# Tuning a minibinder against a Burkholderiaceae TUDOR domain protein

The target is a hypervirulence associated TUDOR domain-containing protein from Burkholderiaceae: MYRSEYPMSQLLKPGDRVGWNTPQGVTQGKVVRVISAHTTVEGRTVDASPSGPHYEVQSEKSGKHAIHRGEALHRIKN

The starting binder is a 71-residue helical design: SSYEEYEEQYKRLIAQGRRALQSGDRTAMLKALRKLQNIIDYADPFSPAGQRIFREMRVVKRQLERKLRAQ

Predicted complex (target, then binder):
Amino acid sequence: MYRSEYPMSQLLKPGDRVGWNTPQGVTQGKVVRVISAHTTVEGRTVDASPSGPHYEVQSEKSGKHAIHRGEALHRIKN
Amino acid sequence: SSYEEYEEQYKRLIAQGRRALQSGDRTAMLKALRKLQNIIDYADPFSPAGQRIFREMRVVKRQLERKLRAQ
């Protein structure tokens, strides 16, 4: 019986509340969009796909954005 | 920019790790290693400068692991 050694990436949607690590500690915010294709944002290659999306998030503290793999985010209950 | 940037904070973590390596103090090395692991495991660098810094953080992390294992 095959068992995945790697947990499935979580599926997130715009509006979902999430947390992530920063050098200043754990912060939180909301998903603002899903990136499901290979693209470039401000010189960074975002190697996303439909099966491995990345998420643009907006920090509640700073109002600034970040882009993360699903594995770097944890969902926060509403 | 409208995107989060933590370049200076990452550089400070690298410097902390390097100071700990030079001192050989086990407590300082463990503390630096934990901080580097938390950033590397869960944060994604947004900018090209951030990606270069993450490569350096990974080097320092491996150096800490090796030295701690030798103790």

The site on the target includes the strand residues Asn21, Arg44, His54 and Lys64 through Arg69, with loops contributing Pro23, Gln24 and Ser62. All structures and binding effects here are computed, and none has been tested experimentally.

Each mutant is built on the current lead and compared with it. The first lead is the starting design, which cannot be placed reliably on the target.

## E4D

Here's my read on E4D: probably a loss in affinity. The substitution shortens an acidic side chain in the binder's N-terminal loop. Neither version docks convincingly, so contacts can't explain the drop.

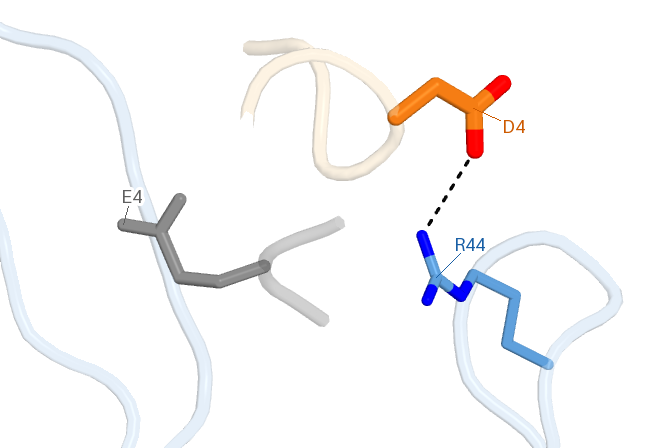
E4D near target Arg44, with the old binder overlaid on the new pose, the old side chain gray, the new one orange and target residues blue. The close-ups each come from a single predicted structure, whose polar contacts are dashed; the discussion ignores those that don't recur across predictions.

## S2E/Y3V/S47Q

For S2E/Y3V/S47Q, we'd expect weaker binding than the lead's. The mutant adds a charge and removes an aromatic ring near the binder's N-terminus, and lengthens a later loop residue. Its placement is still uncertain, and no single substitution can be blamed.

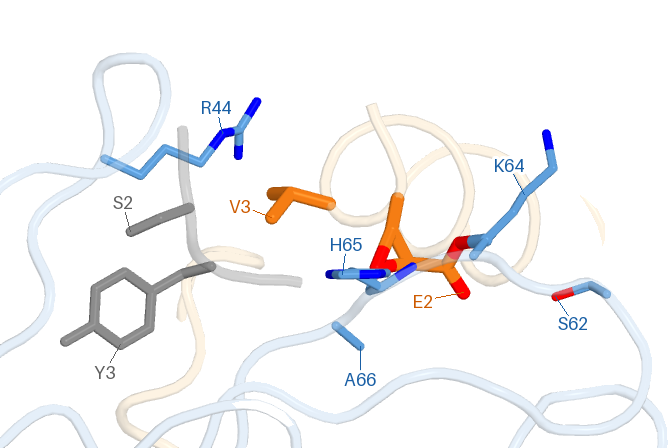
Y3V and S2E near target Arg44, Ser62 and His65, with the old binder overlaid on the new pose.

## S1D/I39T/F46T

Computed for S1D/I39T/F46T: weaker binding. Two hydrophobic binder residues, in helix 2 and the following loop, become small and polar, while the N-terminus gains an acid. Losing nonpolar surface may hurt, but there is no dependable pose to check that against.

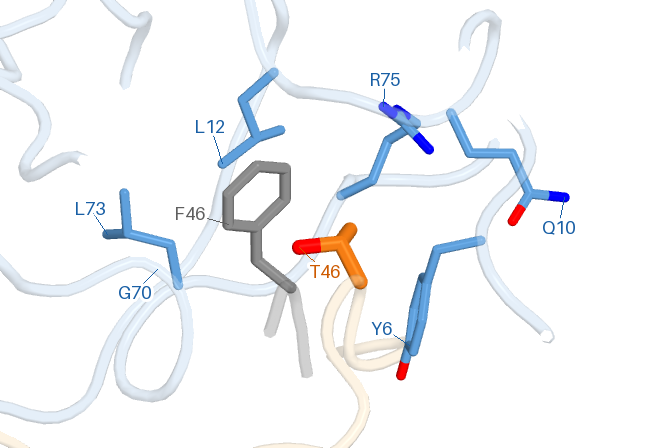
F46T near target Leu12, Leu73 and Arg75, with the old binder overlaid on the new pose.

## Q9D

With Q9D, binding rises, per the model. The binder now adopts a well-defined pose, in which Asp9 of helix 1 rests against target Pro23 and hydrogen bonds to Gln24. A short carboxylate plausibly suits this loop, accepting a bond from the glutamine amide with little flexibility to give up. Q9D becomes the current lead.

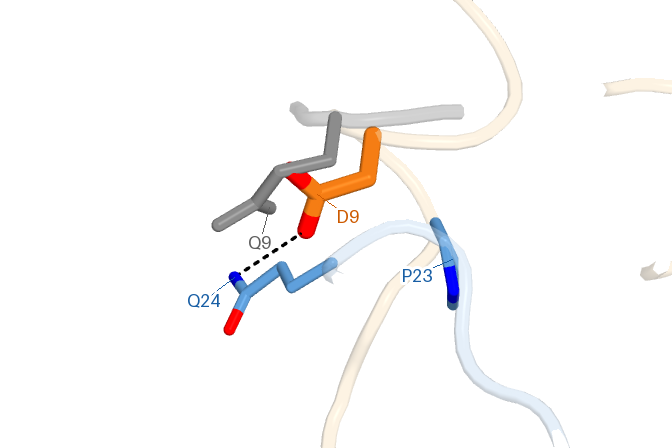
Q9D beside target Pro23 and Gln24.

## S2R/Y10L/I39Q

If I had to sum up the prediction for S2R/Y10L/I39Q, it'd be much worse. In the lead, binder Tyr10 and Ile39 both lean on target Pro23, with Ile39 also reaching Asn21 and Thr22. Binder Ser2 pairs backbone to backbone with target His65. The mutant loses its defined pose, perhaps because the nonpolar cover around Pro23 is disturbed, though the substitutions can't be separated.

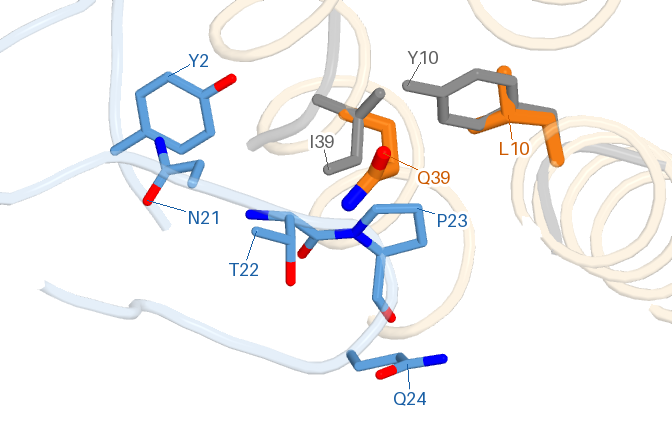
I39Q and Y10L near target Asn21, Thr22 and Pro23, with the mutant overlaid on the earlier pose.

## E5Q/Y42L

My read on E5Q/Y42L: probably a large loss in affinity. Binder Glu5 only grazes target Arg44 in the lead, while binder Tyr42 in helix 2 lies against target Asn21 and Ala72. The mutant has no trustworthy placement. Either the lost charge or the lost ring could be responsible.

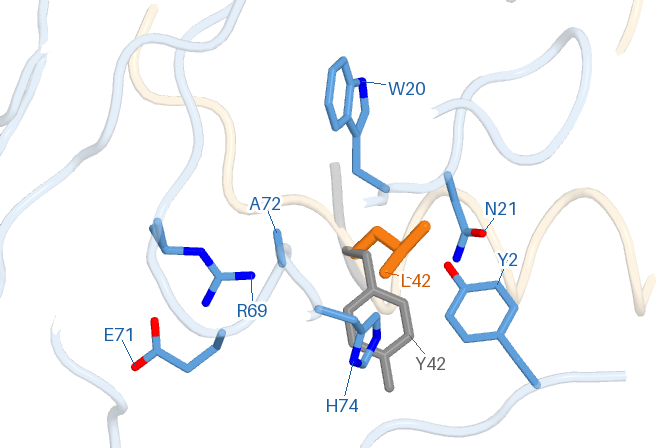
Y42L near target Asn21, Arg69 and Ala72, with the mutant overlaid on the earlier pose.

## E4K/D9L/D41Y

For E4K/D9L/D41Y, we'd expect far weaker binding. In the lead, binder Glu4 hydrogen bonds to target Ser62, sits against Lys64 and pairs its backbone with His65. Binder Asp9 holds target Gln24, and binder Asp41 brushes target Arg69. All these acids go at once, and the pose dissolves. Placing a lysine beside target Lys64 may add repulsion.

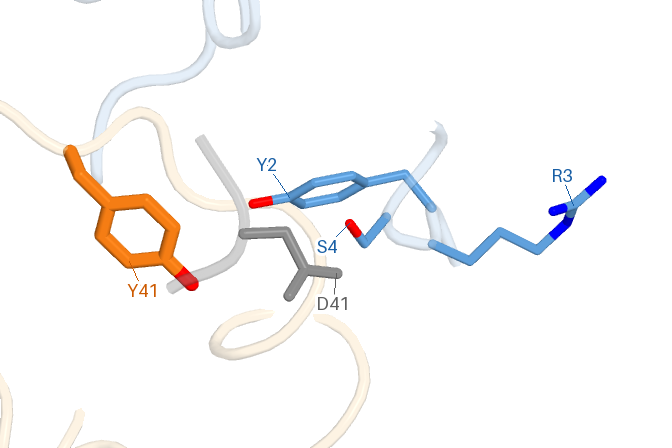
D41Y near target Tyr2, Arg3 and Ser4, with the mutant overlaid on the earlier pose.

## E4F/D9S/D41E

Computed for E4F/D9S/D41E: much weaker binding. The same binder positions change, this time keeping the charge at 41, and again no clear pose emerges. Phenylalanine can't reproduce Glu4's side-chain hydrogen bond to target Ser62, but that is only one possible cause.

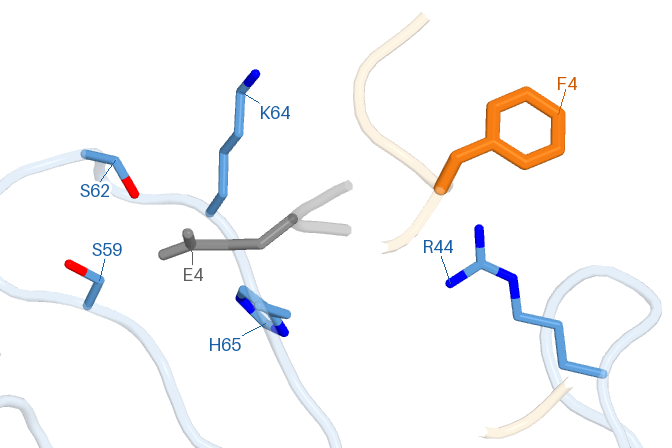
E4F near target Ser62, Lys64 and His65, with the mutant overlaid on the earlier pose.

## A43N/D44E

With A43N/D44E, modeled binding goes up. Both positions lie in the loop after binder helix 2. Ala43 only skims target Arg69, and Asn43 adds light contact with Asn21 and His68. Binder Glu44 keeps the aspartate's salt bridge to target Arg69 and hydrogen bond to His54, but gives up a bond to the Arg69 backbone. Binder Asn38 also loses its backbone hydrogen bond to target Asn21.

The contacts don't clearly explain the gain. Both substitutions carry forward into the new lead.

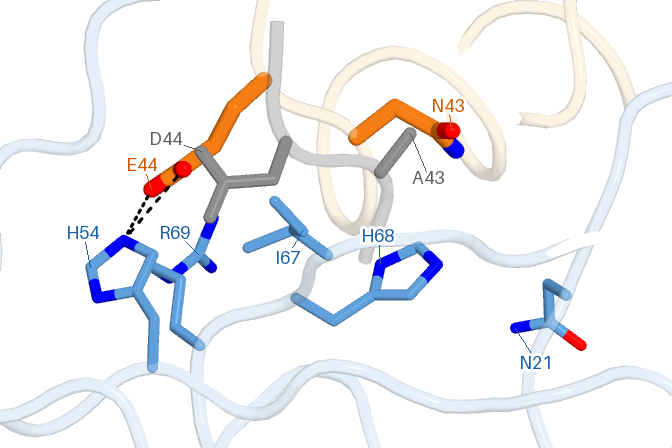
D44E and A43N beside target Asn21, His54, His68 and Arg69.

## N38I/Y42T/F46Y

Summing up the prediction for N38I/Y42T/F46Y: much better. In binder helix 2, Ile38 settles against target Asn21, which Asn38 hardly reached. Thr42 trades the tyrosine's contact with target Ala72 for a backbone hydrogen bond to His68.

Binder Phe46 lay against target Arg44 and Thr45. Tyr46 nestles among Arg44, Val46, His54 and Ile67, pairs its backbone with Thr45 and hydrogen bonds to the Ile67 backbone. Binder Tyr3 also gains contact with target Arg44. A ring tipped with a hydroxyl seems well suited to this partly polar pocket, but the credit belongs to the set, which becomes the lead.

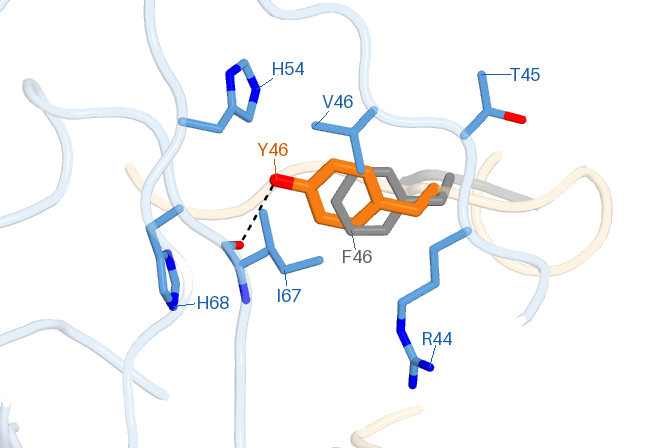
F46Y among target Arg44, Thr45, Val46, His54 and Ile67.

## S2F/T42S

Here's my read on S2F/T42S: probably a steep drop in affinity. In the lead, these binder positions make backbone hydrogen bonds to target His65 and His68, respectively. The mutant can't be placed reliably. Extra bulk at 2 or the missing methyl at 42 might unsettle the backbone fit.

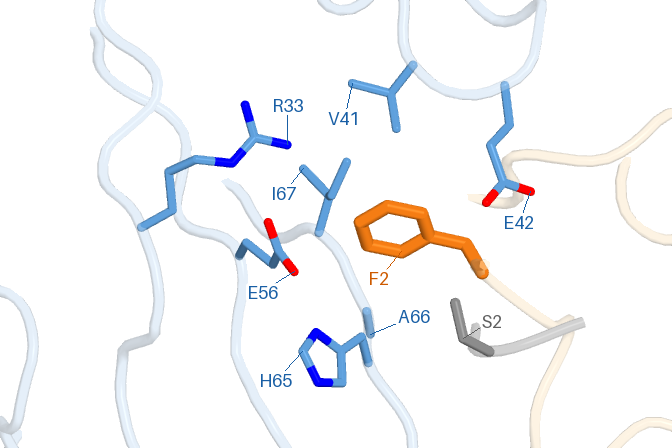
S2F near target Val41, Glu56, His65 and Ile67.

## E44Y

For E44Y, we'd expect binding far below the lead's. Binder Tyr44 still lies along target Arg69, but the glutamate's salt bridge and its hydrogen bond to target His54 are gone. Since aspartate and glutamate both make those interactions, this spot appears to want a carboxylate.

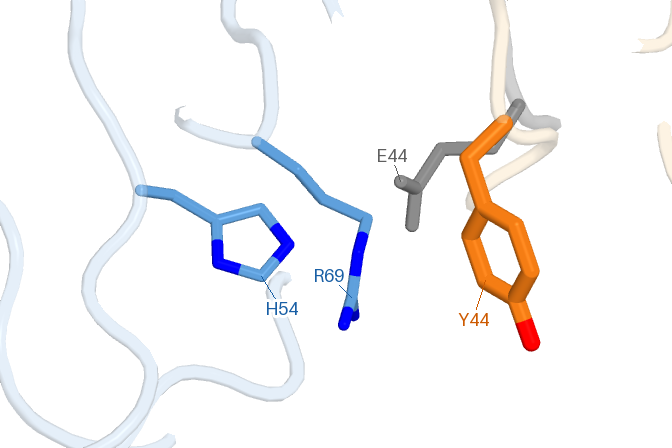
E44Y beside target His54 and Arg69.

## D41H

Computed for D41H: much weaker binding. Binder Asp41, in helix 2, has a backbone hydrogen bond to target Arg69 in the lead, and with histidine the pose becomes uncertain. A backbone bond alone doesn't explain a side-chain preference. Aspartate's small size and negative charge may both help beside the arginine.

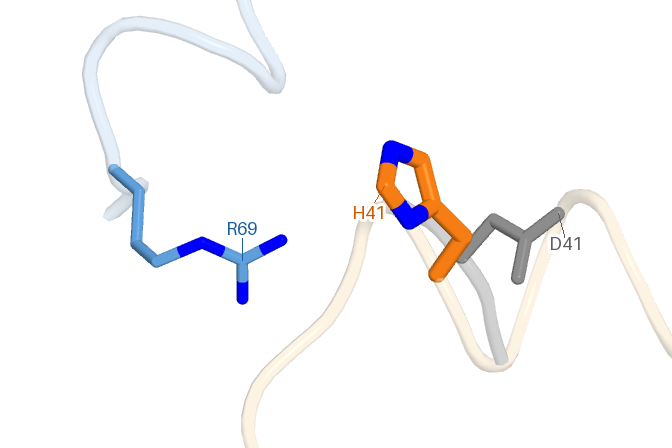
D41H beside target Arg69.

## D9S

With D9S, binding falls sharply, per the model. Binder Ser9 touches target Pro23 and hydrogen bonds to Gln24 just as aspartate does, so the local contacts don't account for it. Farther away, binder Thr42 loses its backbone bond to target His68, suggesting that Asp9 helps seat the binder as a whole.

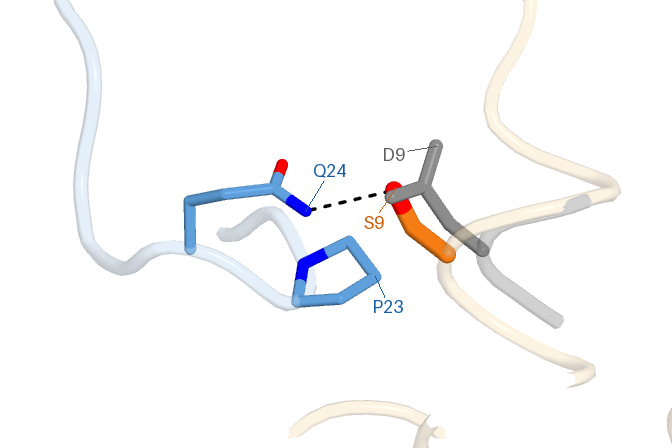
D9S beside target Pro23 and Gln24.

## E4D

If I had to sum up the prediction for E4D on the current lead, it'd be far worse. Binder Glu4 engages target Ser62, Lys64 and His65, whereas Asp4 makes no lasting contact. Binder Glu5 takes over at Ser62 and Lys64, and binder Tyr3 leaves target Arg44. The charge is unchanged, so reach probably matters: the shorter side chain seems to let the loop slip.

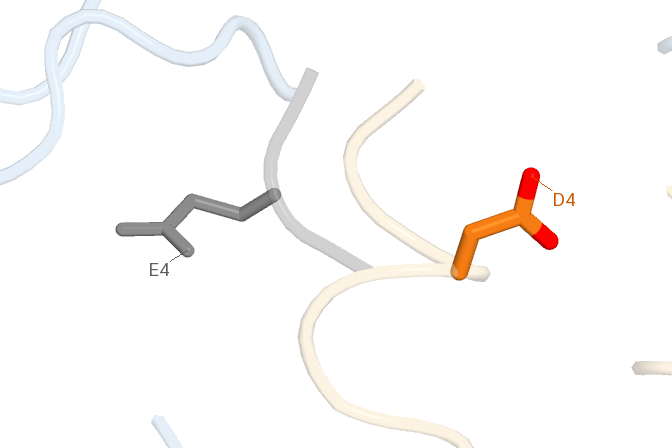
E4D, with the old binder overlaid on the new pose and no target residue close enough to draw.

## S2P

My read on S2P: probably a gain in affinity. Binder Pro2 keeps serine's backbone hydrogen bond with target His65. Elsewhere, binder Tyr46 switches its hydrogen bond from the target's Ile67 backbone to His54. The contacts change little, but proline may stiffen the N-terminal loop in a shape ready to bind. S2P joins the lead.

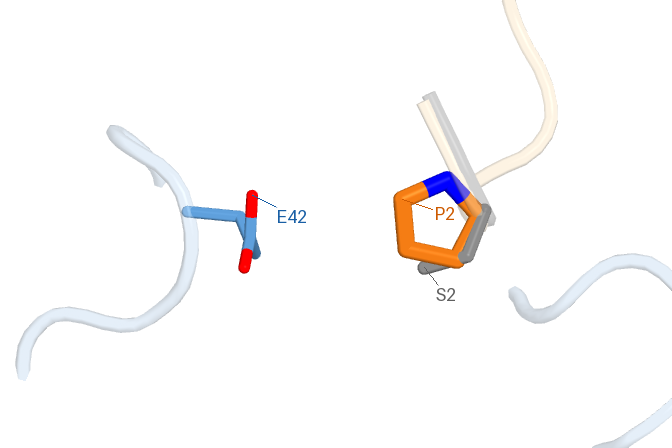
S2P near target Glu42.

## S1D

For S1D, we'd expect much weaker binding than the lead's. Binder Ser1 has only glancing contact with target Arg44 and Lys64, and the mutant loses its defined pose. An acid might seem a natural match for those basic residues, so the contacts leave this result unexplained.

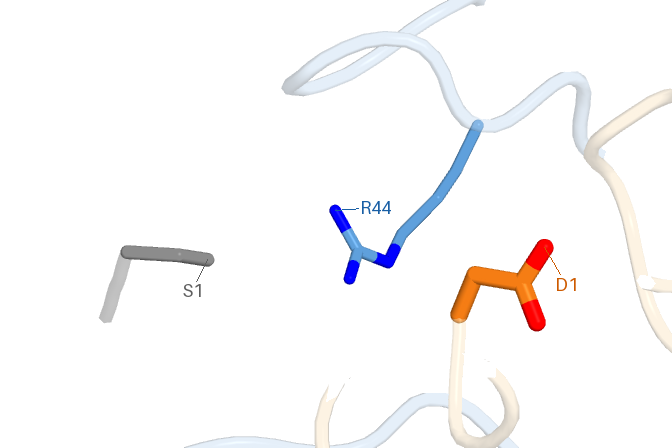
S1D near target Arg44, with the mutant overlaid on the earlier pose.

## The resulting design

The best design overall carries S2P/Q9D/N38I/Y42T/A43N/D44E/F46Y: SPYEEYEEDYKRLIAQGRRALQSGDRTAMLKALRKLQIIIDTNEPYSPAGQRIFREMRVVKRQLERKLRAQ

It has a well-defined modeled interface and is predicted to bind far better than the starting design.

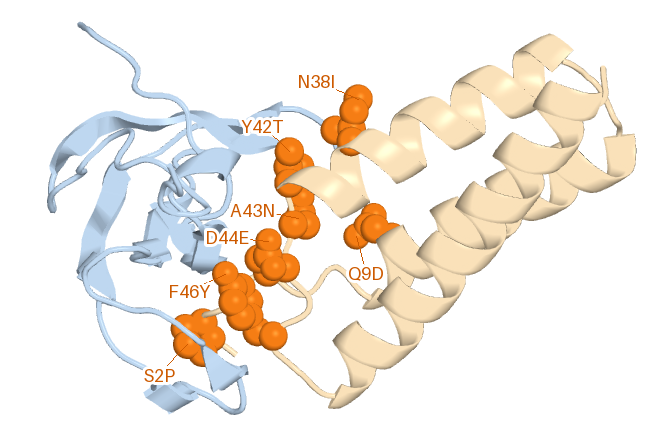
The final complex, with the target pale blue, the binder pale orange and side chains that differ from the start shown as orange spheres.

## What this target wants

The predictions favor an N-terminal binder loop that pairs its backbone with target His65. That means proline at 2 and a glutamate at 4, long enough to reach target Ser62 and Lys64. In the final model, binder Tyr3 also spreads over target Val41, Arg44 and Ile67 and hydrogen bonds to Glu56, while binder Glu5 forms a salt bridge with target Arg44.

At the target's Asn21 to Gln24 stretch, they favor aspartate at binder position 9. Aromatic and branched side chains (binder Tyr6, Tyr10, Ile38 and Ile39) cover this patch, though none is tested alone.

Around target His54, His68 and Arg69, they favor binder Asp41 and a carboxylate at 44. The lead pairs these with Thr42, Asn43 and a pocket-filling Tyr46, each introduced as part of a group.

The changes to avoid, by these predictions, are shortening binder Glu4, replacing Asp9 with serine, and putting rings in place of the acids at 41 or 44. Negative charge helps only in the right place: aspartate at position 1 is computed to be very costly despite its basic neighbors on the target.